Student: The target is L-methionine sulfoximine/L-methionine sulfone acetyltransferase from Salmonella typhimurium.

Target sequence: MTIRFADKADCAAITEIYNHAVLHTAAIWNDRTVDTDNRLAWYEARQLLGYPVLVSEENGVVTGYASFGDWRSFDGFRYTVEHSVYVHPAHQGKGLGRKLLSRLIDEARRCGKHVMVAGIESQNAASIRLHHSLGFTVTAQMPQVGVKFGRWLDLTFMQLQLDEHAAPDAC

Starting nanobody, numbered sequentially along the chain: QLQLVESGGGLVQAGGSLRLSCTASGSAVVMGWFRQGPGKEREFVAVINVDSGSTYYVDSVKGRFTISRDNAKNTLYLQMNSLKSEDTAVYYCAAIVPANGDFDYWGKGTRVTVSS

In silico complex, binder last:
């Protein structure tokens, strides 16, 4: 098992993992699947913004992926990122989510980010426990802000402080 | 809610040129062009980082198409040169805002027809 930076050839596998999450889970609050060109465009956009896309790979097979991007649009949020981590359904329960997220945290630190945010559907206890185990803490709960599968979804926000800087842009 | 409006589509002979425009009602961090040809799935064409100006093009359009922007007018352009019949498509402008990092905002498209 290897964690590495993605390349554009990985976009077919990323599309498969993304579409499974769209169709079968509450991890993505969108109902429309996408094609490989959509994930290629997404991948290239991440590259142009300077944000990483990581994949986990085993025996030539992509088993998961992870990335982060800006949390909110105003410039004052420039040191805060939000992440996503997805593991192929056939490879869950092997600690891949933890390994991907751990490496992603390292990359956010290298990018000079101060806070990583996770938005987690509130009934996903396994994800919440995983994030706690990596030092994230619950910082907000927003009931009924989403919808999927004919039901209201609650959103739990968790945060990790990535450095100990007392102020931004310290000289 | 970001709104995107494309213009500049039309009929052009093979080997000709056309420039598409897309006016945005708000700010984006990445903008791009997609297209959908007759009987085909939508395909990615080009993207630009709004701040840095860095670009990416799919191989089929490299050297013929140029993506650019005018940040003061909040307008994206696609300059299309050396047009081929396979470039016939409805061209869509799309954008990423920071909050989710995905192409969630789309225009209604502008039609380009390349006659041979």
């Amino acid at each position: 098992m290897t964690i590495r930076f993605a390349d554009k050839a990985d976009c077919a596998a990323i599309t498969e993992i993304y579409n499974h999450a769209v169709l079968h889970t509450a991890a993505i609050w969108n109902d429309r699947t996408v094609d490989t060109d959509n994930r290629l465009a997404w991948y290239e956009a991440r590259q142009l913004l300077g944000y990483p896309v990581l994949v986990s790979e085993e025996n030539g097979v992509v088993t998961g992926y992870a990335s982060f991007g800006d949390w909110r649009s105003f410039d004052g949020f420039r040191y805060t990122v939000e992440h996503s981590v997805y593991v192929h359904p056939a490879h869950q329960g092997k600690g891949l989510g933890r390994k991907l997220l751990s490496r992603l945290i390292d990359e956010a630190r290298r990018c000079g980010k101060h806070v990583m945010v996770a938005g987690i559907e509130s009934q996903n206890a396994a994800s919440i426990r995983l994030h706690h185990s990596l030092g994230f803490t619950v910082t907000a709960q927003m009931p009924q802000v989403g919808v999927k599968f004919g039901r209201w979804l609650d959103l739990t926000f968790m945060q990790l402080q990535l450095d100990e800087h007392a102020a931004p842009d310290a000289c | 809610q970001l709104q995107l409006v494309e213009s500049g589509g039309g009929l052009v002979q093979a080997g000709g040129s056309l420039r598409l425009s897309c006016t945005a009602s708000g700010s984006a961090v990445v903008m791009g062009w997609f297209r959908q040809g007759p009987g085909k799935e939508r395909e990615f064409v080009a993207v630009i980082n709004v701040d840095s100006g860095s670009t990416y093009y799919v191989d089929s359009v490299k050297g013929r198409f140029t993506i650019s922007r005018d940040n003061a007018k909040n307008t994206l352009y696609l300059q299309m040169n050396s047009l081929k019949s396979e470039d016939t498509a409805v061209y869509y402008c799309a954008a990423i805002v920071p909050a989710n990092g995905d192409f969630d905002y789309w225009g209604k498209g502008t039609r380009v027809t390349v006659s041979s």

Tutor: Every structure and binding effect here is a computer prediction, not a measurement.

Student: What does the first step, F103→M, do to the binder?

Tutor: F103 rests against target A41. With methionine, the modelled interaction gets much weaker, and the starting design remains the running best. No reliable bound arrangement emerges, which suggests that a flexible chain cannot replace the rigid aromatic ring.

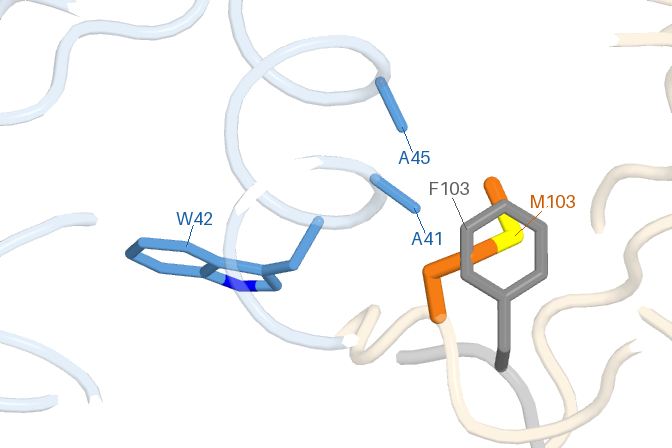
F103→M is shown with the old side chain in gray, the new one in orange, and target A41, W42 and A45 in blue. Only one of the repeated predictions is pictured each time, with dashes for its possible hydrogen bonds; the text counts only contacts that most of the models share.

Student: How about T55→S?

Tutor: Binder T55 only grazes target L48. Predicted affinity is higher, so this becomes the running best. Serine keeps the hydroxyl and drops a methyl group, but it grazes L48 too, leaving the gain unexplained by contacts.

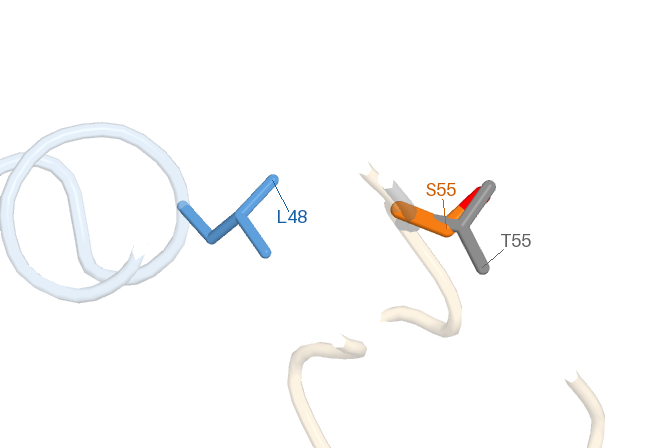
T55→S is shown beside target L48.

Student: And N49→A + A99→S?

Tutor: Binder N49 lies against target L48 and hydrogen-bonds to its backbone, while A99 brushes target D70, W71 and E82. Computed binding hardly moves, and neither swap is kept. Alanine loses the bond and just skims target L48 and L49, and serine skims W71 and E82. Elsewhere, binder Y56 gains a hydrogen bond to target K8, which may compensate.

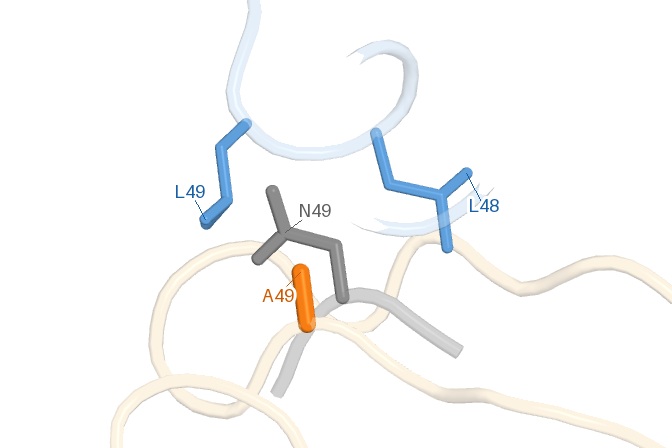
N49→A is shown with target L48 and L49.

Student: What happens with N49→L + S52→G?

Tutor: Binder N49 again starts with its bond to target L48, and S52 has no lasting contact. Predicted affinity is about the same, so the running best stands. Leucine trades the bond for nonpolar contact with target L48 and L49, and glycine makes no steady contact. The asparagine's bond seems replaceable.

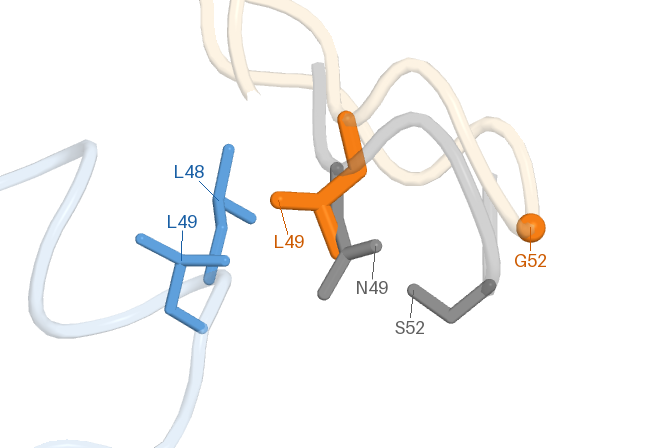
N49→L + S52→G is shown with target L48 and L49.

Student: What about S55→Y + P98→W?

Tutor: Binder S55 grazes target L48, and P98 sits against the target loop at D70, R72 and S73. Computed binding goes up slightly, and both swaps carry forward. Tyrosine still only grazes L48, while tryptophan lies against W71, R72 and S73. Binder N100 gains hydrogen bonds to target R46 and the backbone of G69. The binder loop may be better seated, though neither swap can take sole credit.

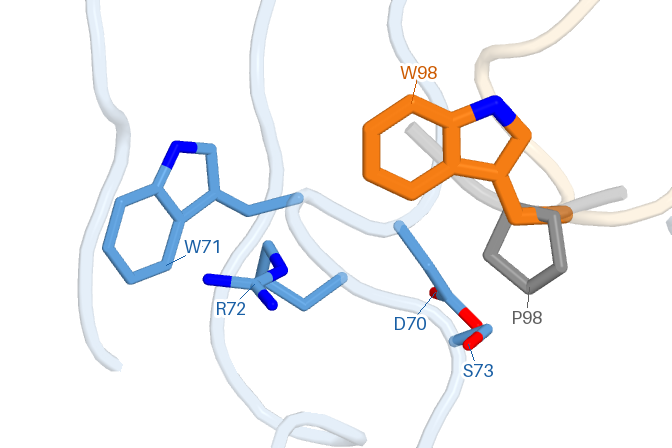
P98→W is shown with target D70, W71, R72 and S73.

Student: How does N49→A + W98→Q fare?

Tutor: Binder N49 bonds to the backbone of target L48, and W98 leans on target W71, R72 and S73. The modelled interaction gets stronger, making this the running best. Both new residues touch the target only lightly, alanine at L48 and L49, glutamine at W71 and S73. These sparser contacts don't explain the gain.

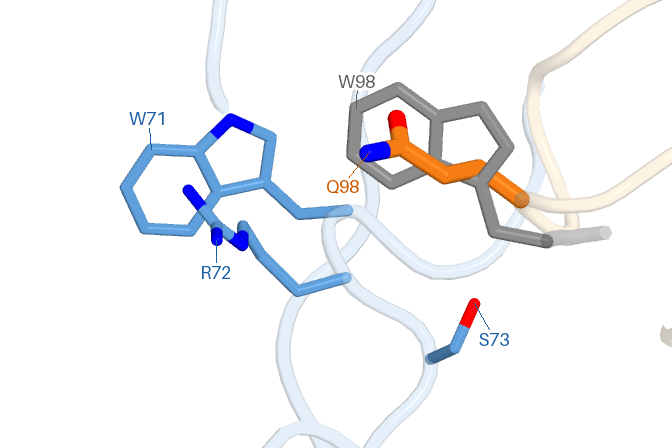
W98→Q is shown with target W71, R72 and S73.

Student: What comes of A49→N + Q98→P?

Tutor: Binder A49 and Q98 have just those light contacts. Predicted affinity is far lower, and the pair is dropped. Asparagine regains its bond to target L48, and proline meets target D70 and S73. However, binder A99 loses its backbone hydrogen bond to target R46 and its contact with Y51, and binder K62 nears the like-charged target K8. Proline's constrained backbone may hold the loop in a less suitable shape.

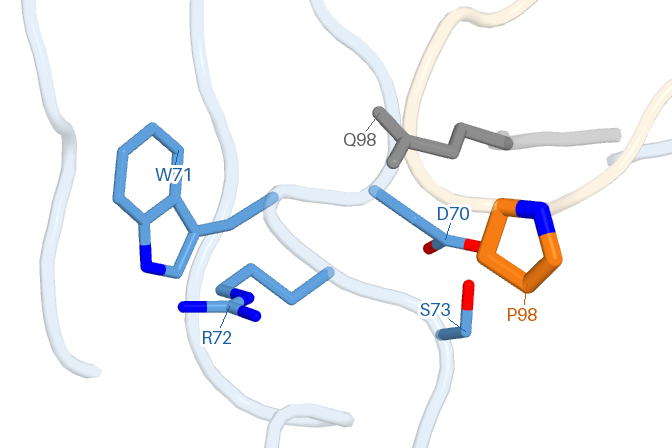
Q98→P is shown with target D70, W71, R72 and S73.

Student: And A49→N + Q98→D?

Tutor: As before, A49 skims target L48 and L49, and Q98 skims target W71 and S73. Computed binding goes down, so the running best stays. Asparagine bonds to the L48 backbone and aspartate to S73, so added hydrogen bonds are no guarantee of improvement. This design differs from the previous step's only at position 98, suggesting that aspartate is tolerated better than proline.

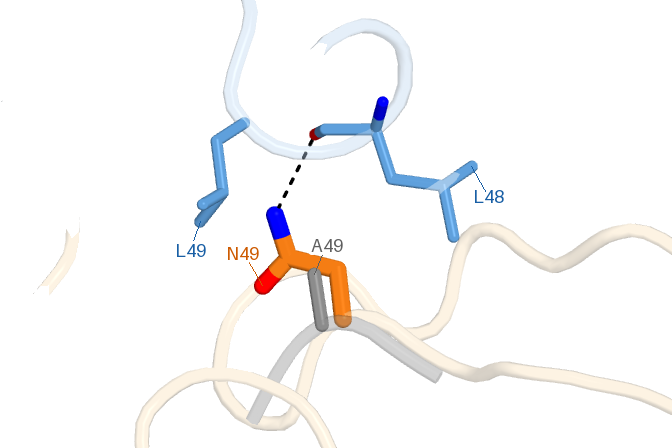
A49→N is shown with target L48 and L49.

Student: What does Y55→T + F103→Y do?

Tutor: Binder Y55 brushes target L48, and F103 rests on target A41. The modelled interaction is essentially unchanged, and neither swap is kept. Threonine also brushes L48, while the new tyrosine keeps the A41 contact and adds a hydrogen bond to its backbone. Set beside methionine, this suggests that the ring is what matters at position 103.

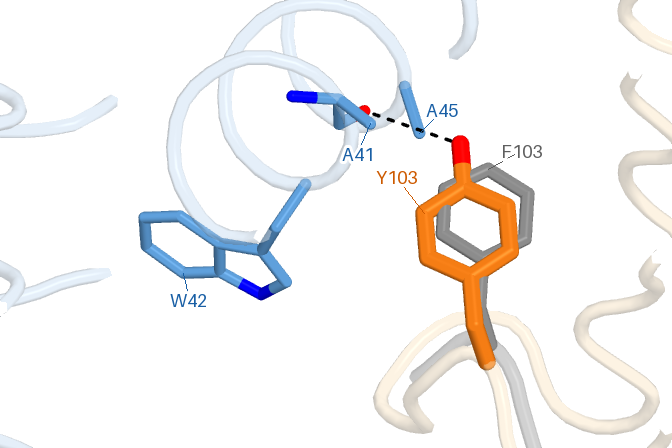
F103→Y is shown with target A41, W42 and A45.

Student: How about I48→Y + A49→Y?

Tutor: Binder I48 lightly touches target L48, as binder A49 does target L48 and L49. Computed binding goes down sharply, and the pair is discarded. The nanobody has no dependable placement, so new contacts can't be trusted. Two bulky rings may crowd the interface or disturb the nanobody's fold, and either could be responsible.

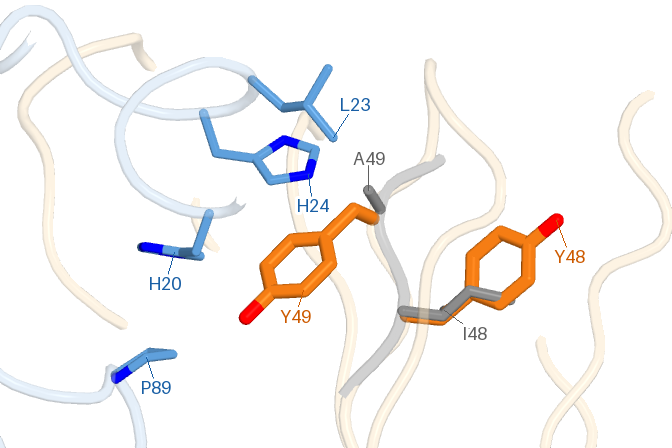
I48→Y + A49→Y is shown with target H20, L23, H24 and P89, with the old binder laid onto the new pose.

Student: What happens with I96→F?

Tutor: Binder I96 just reaches target A45. Predicted affinity is lower, so isoleucine stays. Phenylalanine presses against W42 and A45 on the target helix, while binder A99 gains contact with target G69 but loses its backbone bond to R46. The larger side chain may make room for itself by shifting the neighbouring loop.

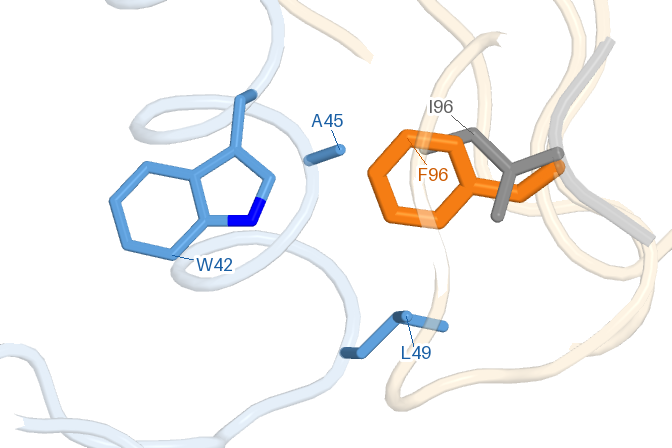
I96→F is shown with target W42, A45 and L49.

Student: And Y56→M + Q98→T?

Tutor: Binder Y56 lies against target E44, and Q98 skims target W71 and S73. The modelled interaction gets far weaker, leaving the running best in place. Methionine still meets E44, but threonine has no steady contact. Binder F44 stops resting on target D37, A99 leaves target Y51, and K62 approaches target K8. A new salt bridge from binder D104 to target R32 apparently cannot offset these shifts, and the two swaps' effects can't be separated.

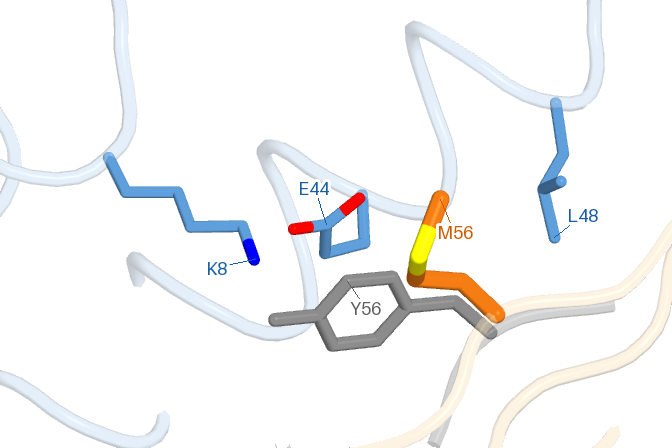
Y56→M is shown with target K8, E44 and L48.

Student: What about V29→W + A99→M?

Tutor: Binder V29 grazes target L49 and S73. A99 sits against target Y51 and D70, with its backbone bonded to R46. Predicted affinity is much lower, and neither swap carries forward. Tryptophan contacts and hydrogen-bonds to S73, and methionine keeps alanine's interactions, so the contacts don't account for the loss. The added bulk might cause strain.

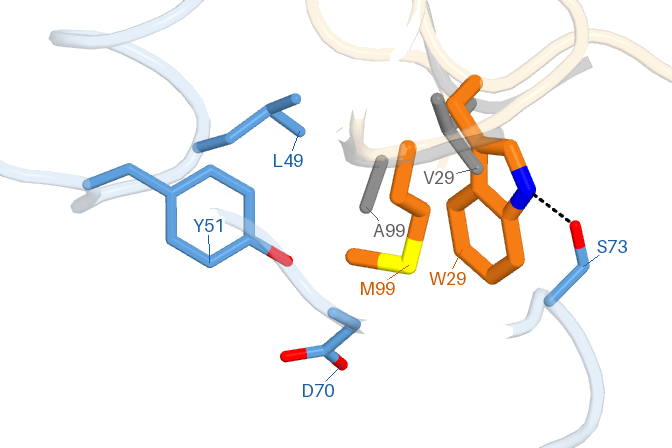
V29→W + A99→M is shown with target L49, Y51, D70 and S73.

Student: How does D102→R fare?

Tutor: Binder D102 forms a salt bridge with target R39. Computed binding goes down steeply, so aspartate stays. The model finds no convincing way to seat the nanobody, probably because the swap replaces an attraction with repulsion between two arginines.

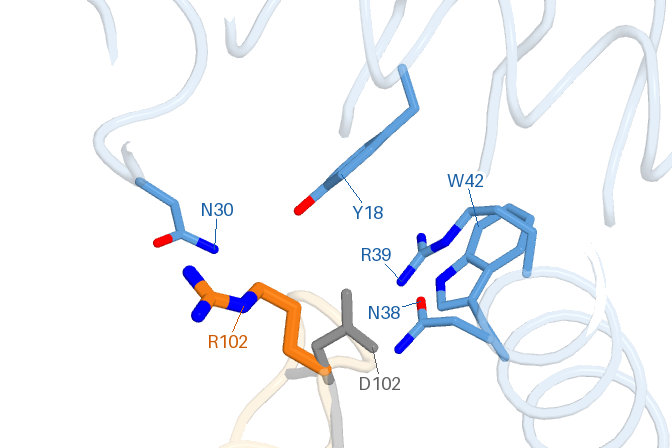
D102→R is shown with target Y18, N30, N38, R39 and W42.

Student: Which design is best overall?

Tutor: The one from the sixth step, whose predicted affinity is far higher than at the start and whose interface is modelled with confidence. Its net changes are N49→A + T55→Y + P98→Q.

Final sequence: QLQLVESGGGLVQAGGSLRLSCTASGSAVVMGWFRQGPGKEREFVAVIAVDSGSYYYVDSVKGRFTISRDNAKNTLYLQMNSLKSEDTAVYYCAAIVQANGDFDYWGKGTRVTVSS

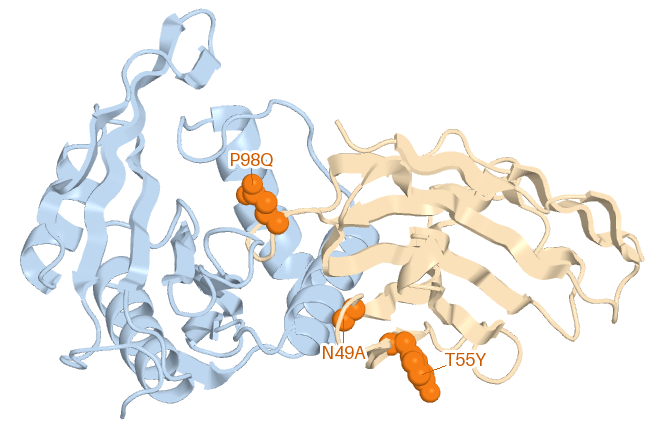
The whole final complex is shown with the target in pale blue, the binder in pale orange, and side chains that differ from the start as orange spheres.

Student: So what does this target want from a binder?

Tutor: The predictions favor nonpolar and aromatic side chains along the target helix from D37 to L49. Binder V30, F34, F44, V47, Y56 and F103 supply them, though the first four are never swapped. The clearest preferences are an aromatic ring at binder position 103, against target A41, and a negative charge at 102, facing target R39.

They also favor a binder loop that hydrogen-bonds largely through its backbone: V97 to target S73, A99 to R46, and N100 to R46 and D70, with N100 also bonding to target E82. The best combination has a small alanine at binder position 49 and a flexible, neutral glutamine at 98, although neither touches much. Position 55 shows no clear contact preference.

The predictions argue against arginine at 102, methionine at 103, phenylalanine at 96 and probably proline at 98. They also disfavor added bulk at 48 with 49 or at 29 with 99, and Y56→M + Q98→T, each judged only as a pair. Preserving the fit of the binder loop and the helix contacts appears to matter more than adding new ones.